Mutations in a minibinder directed at peptide deformylase

Target, peptide deformylase from Roseobacteraceae (possibly a single domain of the protein): MILPILNHPDPRLAKAAPESGGVTSDLQILAADLLETMYAAPGRGLAATQVGREARMFVMDTSDWQDGGRRQPYVCIDPEITEQGSETASEDEGCLSIPGINASVERPETVTLAWTDLSGNRQTEELSGAKARVAQHEIDHLDGKLILDRIDPAERERLEAASAE

Starting binder, a helical design of 89 residues: DREYRESERLIDFAKDVVNNIDLTNDQKNEVYVYAVMTIALARRPDGSSERLVEEFRDFLEEIAENPDTFEERMEKFEELIEELEEAVQ

Here is the predicted structure of the unmutated complex.
């Protein structure tokens, strides 16, 4: 099912998601709904909190699937960044919950992501490039944070005023 | 509702198969990833969705009867997904 994506300033976007407590069939179906919704938007990542669900899960696909490449989805339950590299970069990020807005966000270039997979097993992977940036963006959503929380207050005010138009 | 129940039936079938044959943890995750992807892609307007659901059910039935064929059957299902993705382009 395609789920409605919540737009800033919906207060549910600011609420941290609880840990899942286990992988149920309900959570697996939600993962499918998140993927369907992400692909239809289109997006490269989507967190459960962006569709009004109190689940600590995100999905992402940073492959070139929009350009005809094979889909390569990640489904990350109870994700955690356990390490991050010392090098940072600033890159433009958009957000499905803030249509028409891009912000330059400084983030570590590499992270080590731990997560529970759909079978209930814990995985770990060192991410770089688009995967690292998208995973960090989606974990921010699960912590009730937006890209607007990662920029100067003056720039945030400008972007929010433009978005309200 | 009906869409949720159809998704639940497919997931429950995948779960029954995974729990009744001897698969590695990675193989179990692959089954669930493809079940989830089948559901996510099943509502495409071009009619490919009904074929994908049917083929995934057939995959589940085949590995349930012949678990040693898992890698061969998974490869065929991946080729089907790639074929359907190319046709949508």
């Amino acid at each position: 099912m395609i789920l409605p994506i919540l737009n800033h300033p919906d207060p549910r976007l600011a609420k941290a998601a609880p840990e899942s407590g286990g992988v149920t069939s309900d959570l697996q179906i939600l993962a499918a709904d998140l993927l369907e919704t992400m692909y239809a938007a289109p997006g490269r990542g989507l967190a459960a909190t962006q569709v009004g669900r109190e689940a600590r899960m995100f999905v992402m696909d940073t492959s070139d699937w929009q350009d005809g490449g094979r889909r390569q989805p990640y489904v990350c339950i109870d994700p955690e960044i356990t390490e991050q590299g010392s090098e940072t970069a600033s890159e433009d990020e958009g957000c499905l919950s803030i249509p028409g807005i891009n912000a330059s966000v400084e983030r570590p270039e590499t992270v080590t992501l731990a997560w529970t997979d759909l079978s209930g097993n814990r995985q770990t992977e060192e991410l770089s490039g688009a995967k690292a940036r998208v995973a960090q963006h989606e974990i921010d959503h699960l912590d009730g944070k937006l890209i607007l929380d990662r920029i100067d207050p003056a720039e945030r005010e400008r972007l929010e005023a433009a978005s309200a138009e | 509702d009906r869409e949720y129940r159809e998704s639940e039936r497919l997931i429950d079938f995948a779960k029954d198969v995974v729990n009744n044959i001897d698969l590695t943890n990675d193989q179990k995750n692959e089954v669930y990833v493809y079940a989830v992807m089948t559901i996510a892609l099943a509502r495409r307007p071009d009619g490919s969705s009904e074929r994908l659901v049917e083929e995934f059910r057939d995959f589940l039935e085949e590995i349930a009867e012949n678990p040693d064929t898992f890698e061969e059957r998974m490869e065929k299902f991946e080729e089907l997904i790639e074929e359907l993705e190319e046709a949508v382009q």

The site on the target includes a helical stretch from S25 to Y39, the segment around D117, L118, S119 and N121, and a loop bearing G68, G69, R70, R71 and P73. It thus offers both nonpolar surface and exposed charges. In the starting design, the binder's helix 1 lies against target S25 to I29, its helix 2 runs across the middle of the site, and glutamates on its helix 4 face target R70 and R71. All structures and effects described here come from computation, and none has been measured by experiment.

Each round applies one or two mutations to the working design, meaning the best design so far, and is compared with it.

Round 1. It would seem that changing I to V at position 21 leaves predicted affinity for the target far lower. This binder residue sits in a loop and makes no lasting contact with the target in either form, yet the binder is modelled in a different pose. The contacts do not explain the result. The lost methylene group may matter to the binder's own fold. The working design is unchanged.

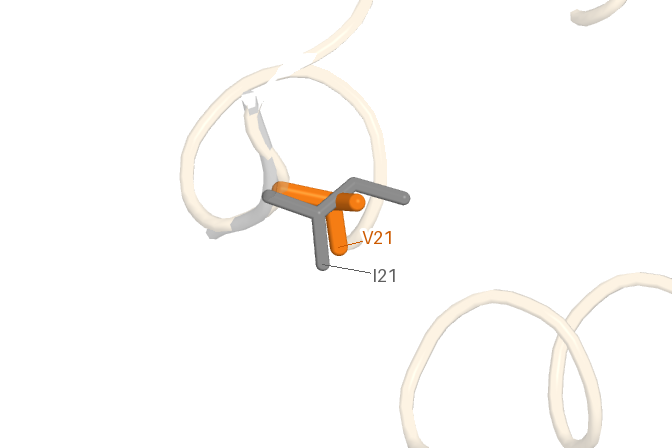
I to V at binder position 21, with the old binder laid onto the new pose and no target residue near enough to draw; close-ups show the old side chain in gray, the new one in orange and target residues in blue. Dashes in these pictures mark polar contacts in a single prediction; some don't hold up in repeat predictions, and the text doesn't count them.

Round 2. After I to L at position 11 and R to I at position 44, predicted binding is far worse than that of the working design. On helix 1, binder I11 rests against target S25 and Q28, whereas leucine only grazes Q28. The loop mutation removes a positive charge near target R71, and the new isoleucine finds no stable partner. The pose changes. Leucine's different branching may fit the target helix less well, but the two effects cannot be separated here. Neither mutation is kept.

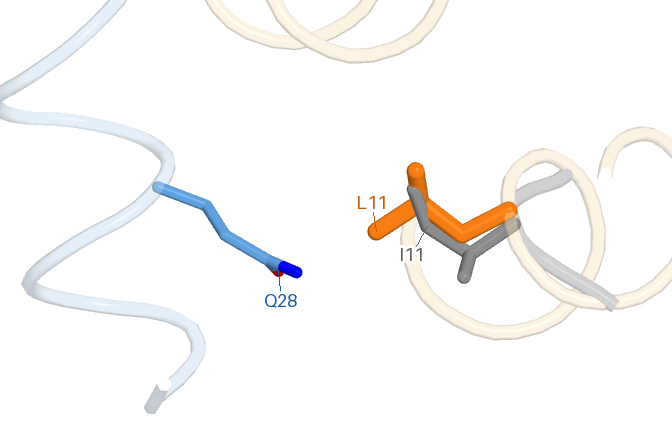
I to L at binder position 11 with target Q28, the old binder laid onto the new pose.

Round 3. Carrying E to L at position 8, the binder forms a predicted interaction far weaker than that of the working design. The helix 1 glutamate lies against target I29, but leucine merely brushes target S25. The pose shifts, so binder Y4 loses its hydrogen bond to target D26, and binder Y4 and S7 both leave I29. New contacts from binder K15, E30 and V33, to target S119, R70 and P73 respectively, apparently do not compensate. A nonpolar neighbor thus does not guarantee that a nonpolar replacement will fit. The glutamate stays.

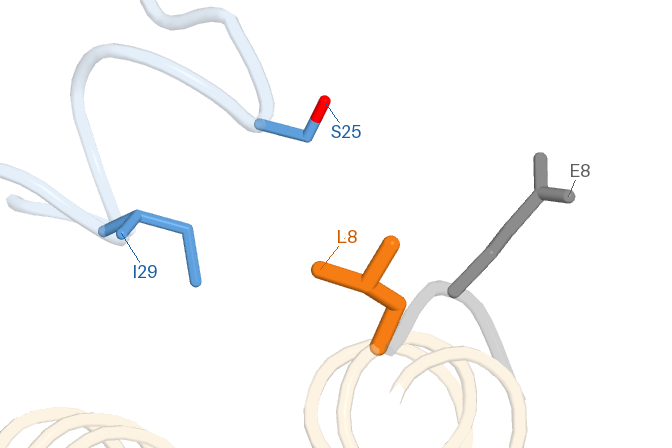
E to L at binder position 8 with target S25 and I29, the old binder laid onto the new pose.

Round 4. The pair R to H at position 43 and E to I at position 85 comes out worse than the working design in predicted binding. Binder R43, in a loop, forms a salt bridge with target E36, and binder E85, on helix 4, forms one with target R71. Both bridges disappear. In the altered pose, the histidine lightly touches target I29 and the isoleucine lies against E36. Lost charge pairing is a plausible cause, although the share of each mutation is unknown. Both are discarded.

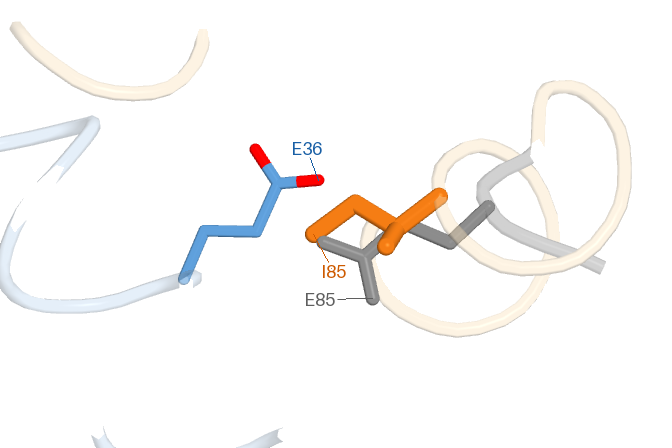
E to I at binder position 85 with target E36, the old binder laid onto the new pose.

Round 5. According to the structural model, M to E at position 37 with E to L at position 78 greatly decreases binding. Binder M37, on helix 2, nestles against target Y39, R71 and P73. Glutamate makes only glancing contact with target A32, L35 and E36 in a different pose. On helix 4, L78 still meets target R70 but cannot form the salt bridge that E78 does. A charge probably suits the ring surfaces of Y39 and P73 poorly, though this pair does not isolate that effect. The working design stands.

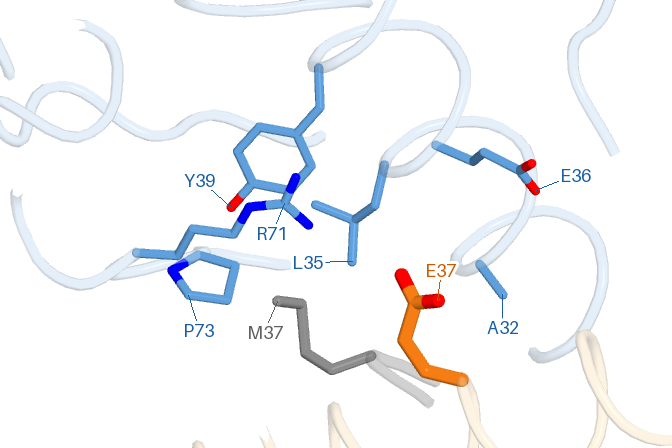
M to E at binder position 37 with target A32, L35, E36, Y39, R71 and P73.

Round 6. Against the target, R to W at position 43 makes for a far worse predicted binder. The salt bridge to target E36 is lost, the tryptophan has no consistent contact, and the binder docks differently. Here the position is tested alone. Together with the histidine of round 4, the result suggests that it needs a long, positively charged side chain, for which an aromatic ring is a poor substitute. R43 is retained.

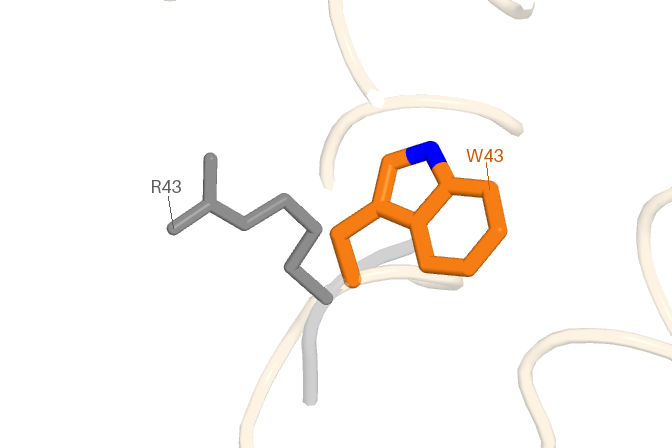
R to W at binder position 43, the old binder laid onto the new pose, with no target residue near enough to draw.

Round 7. It would seem that V to R at position 36 leaves predicted affinity much lower. Binder V36 sits in the middle of helix 2, against the nonpolar patch formed by target A31, A32 and L118. With arginine, the binder cannot be placed reliably, so no new contacts can be described. A long, charged side chain presumably finds neither room nor a countercharge there. The valine stays.

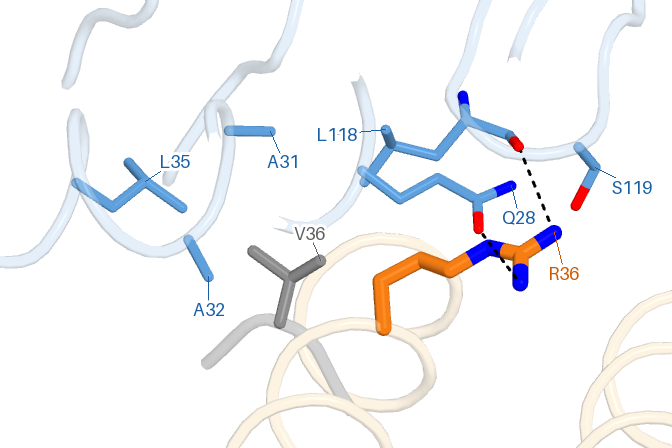
V to R at binder position 36 with target Q28, A31, A32, L35, L118 and S119.

Round 8. After N to Y at position 29 and Y to H at position 32, both on helix 2, modelled binding is far worse than that of the working design. Tyrosine at 29 keeps the contact with target D117 but lacks the asparagine's hydrogen bond to the backbone of target L118. The smaller histidine at 32 still meets target L118 and S119 but no longer reaches Q28. Binder N25 also leaves target N121, while binder A40 gains target A32. Either mutation could be loosening this end of the helix, and neither is kept.

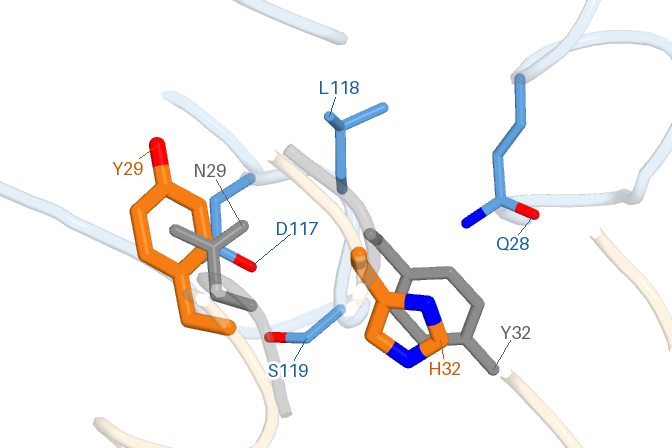
N to Y at binder position 29 and Y to H at position 32 with target Q28, D117, L118 and S119.

Round 9. Carrying E to L at position 3 and A to K at position 40, the binder is expected to interact far more weakly than the working design. On helix 1, position 3 loses its contact with target M1. On helix 2, A40 fits closely against target L35 and E36, whereas lysine meets target I29 and forms salt bridges with target D33 and E36 in a different pose. New salt bridges therefore need not improve a design. The lysine may be too large for the original arrangement, but it is not tested alone. Both mutations are dropped.

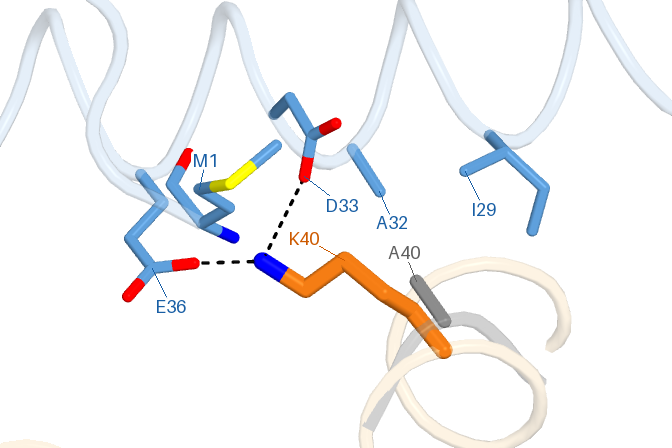
A to K at binder position 40 with target M1, I29, A32, D33 and E36, the old binder laid onto the new pose.

Round 10. Changing R to W at position 44 gives predicted binding about equivalent to that of the working design. The like-charge approach to target R71 is removed, but the tryptophan forms no persistent contact. The apparent repulsion therefore seems to cost little. This tolerance also points toward position 11 as the source of the loss in round 2, although isoleucine at 44 is not tested alone. The working design keeps R44.

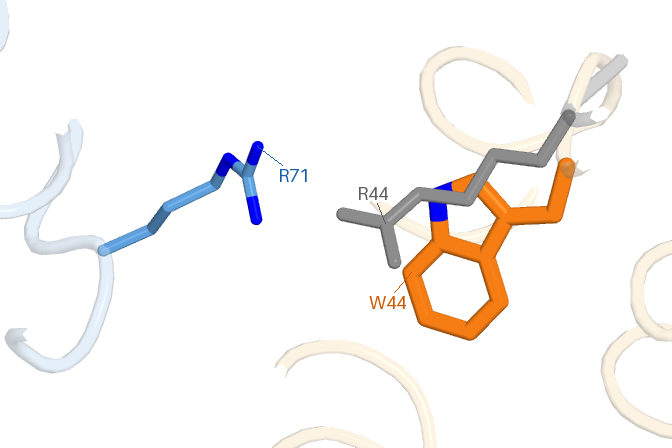
R to W at binder position 44 with target R71.

Round 11. According to the structural model, V to L at position 33 increases binding to the target. On helix 2, binder V33 only just reaches target L118, whereas the longer leucine sits firmly against it. The gain probably comes from filling space beside a nonpolar residue without disturbing the neighboring contacts. Leucine also generally favors a helix more than valine does. The mutation enters the working design.

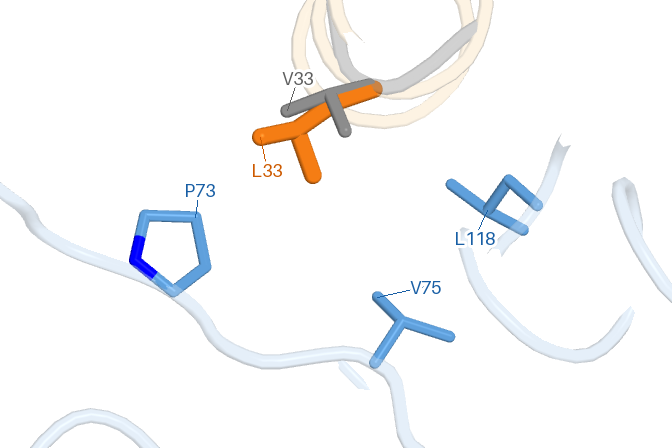
V to L at binder position 33 with target P73, V75 and L118.

Round 12. Against the target, D to W at position 1 with M to Q at position 37 makes for a far worse predicted binder. The terminal aspartate has only a marginal contact with target M1, and tryptophan holds none. Glutamine at 37 keeps target P73 but loses Y39 and R71. Binder A40 also leaves target L35, while binder R43 lies closer against target E36 and R44 moves away from R71. As in round 5, a polar replacement for M37 accompanies a large loss, which suggests that its nonpolar character matters, though both rounds include a second mutation. Neither change is adopted.

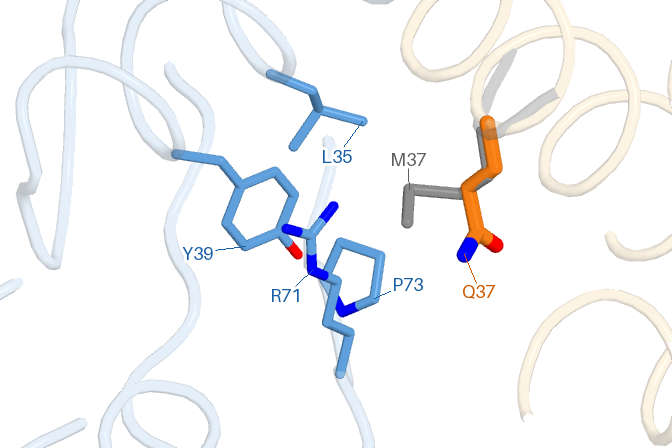
M to Q at binder position 37 with target L35, Y39, R71 and P73.

Round 13. It would seem that R to Q at position 44 leaves predicted affinity about where it was. Like tryptophan, glutamine removes the positive charge near target R71 without establishing a contact of its own. Such different side chains giving the same result implies that this loop position contributes little. The working design is unchanged.

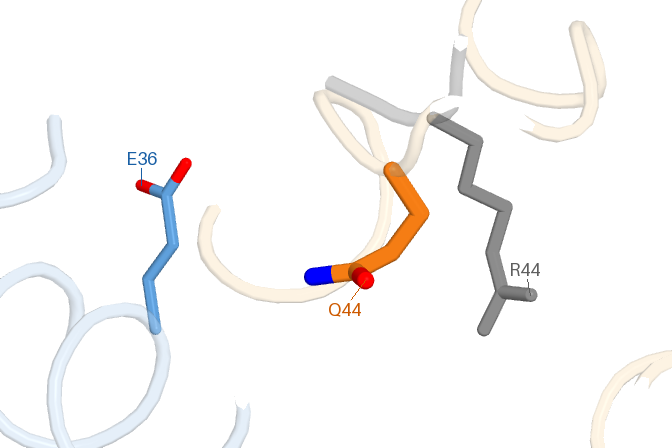
R to Q at binder position 44 with target E36.

Round 14. After E to K at position 78 and E to H at position 82, predicted binding is better than that of the working design. Both helix 4 glutamates give up salt bridges to target R70. K78 hardly contacts that arginine, while H82 lies against both it and target G69. Binder E75 now forms a salt bridge with R70, binder L33 gains target P73, and binder R44 is no longer close to target R71. The helix may settle better against the target loop, with another glutamate supplying the countercharge. Neither mutation can be credited alone, and both are carried forward.

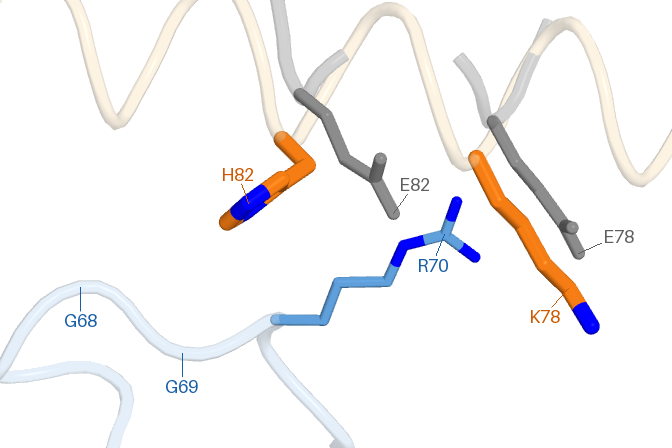
E to K at binder position 78 and E to H at position 82 with target G68, G69 and R70.

Round 15. Carrying L to D at position 41 and H to E at position 82, the binder forms a predicted interaction weaker than that of the working design. On helix 2, L41 skims target Y39 and R71, whereas aspartate forms a salt bridge with R71. The restored E82 regains its bridge to target R70 but lacks the histidine's contact with G69. Meanwhile, binder L33 loses target P73, and binder M37 loses target Y39 and R71. The added charge pairs seem not to repay the lost close packing, whichever mutation is responsible. Both are discarded.

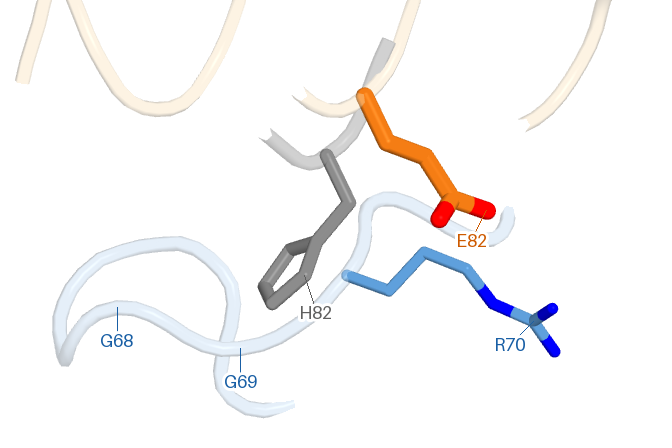
H to E at binder position 82 with target G68, G69 and R70.

The best design overall is that of round 14, with V to L at position 33, E to K at position 78 and E to H at position 82. It is predicted to bind better than the starting design, and its interface is modelled with confidence.

Final binder: DREYRESERLIDFAKDVVNNIDLTNDQKNEVYLYAVMTIALARRPDGSSERLVEEFRDFLEEIAENPDTFEERMEKFKELIHELEEAVQ

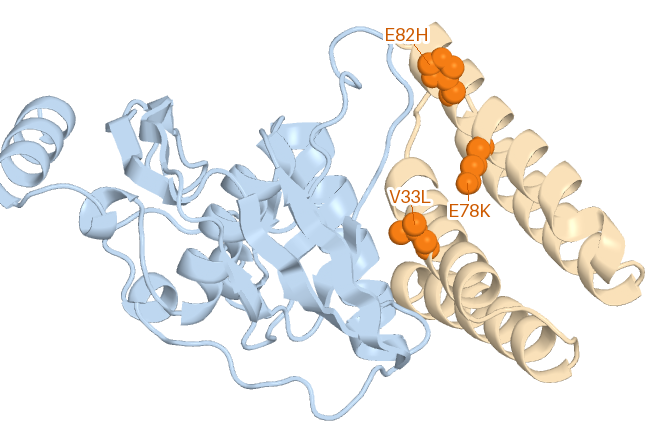
The whole final complex, with the target in pale blue, the binder in pale orange and the side chains that differ from the start as orange spheres.

For this target, the predictions favor a closely fitted, nonpolar face on the binder's helix 2. They favor leucine at 33 against target L118 and P73, and a compact residue such as valine at 36 against target A31, A32 and L118. On evidence from paired mutations, they also favor methionine at 37 against target Y39, R71 and P73, alanine at 40 against the target helix, N29 for its hydrogen bond to the L118 backbone, and Y32 for its reach to target Q28.

Around that core, the predictions favor keeping binder Y4, S7, E8 and I11 as they are along the target helix, and a long positive side chain at 43 opposite target E36. On helix 4, the preferred arrangement combines K78 and H82 with glutamates at 75 and 79 for target R70 and at 85 for target R71. Binder position 44 tolerates quite different residues, while I21 is best left alone despite making no lasting target contact. The predictions disfavor bulky or charged side chains at 36 and 40, polar ones at 37, and salt bridges gained at the expense of the central packing.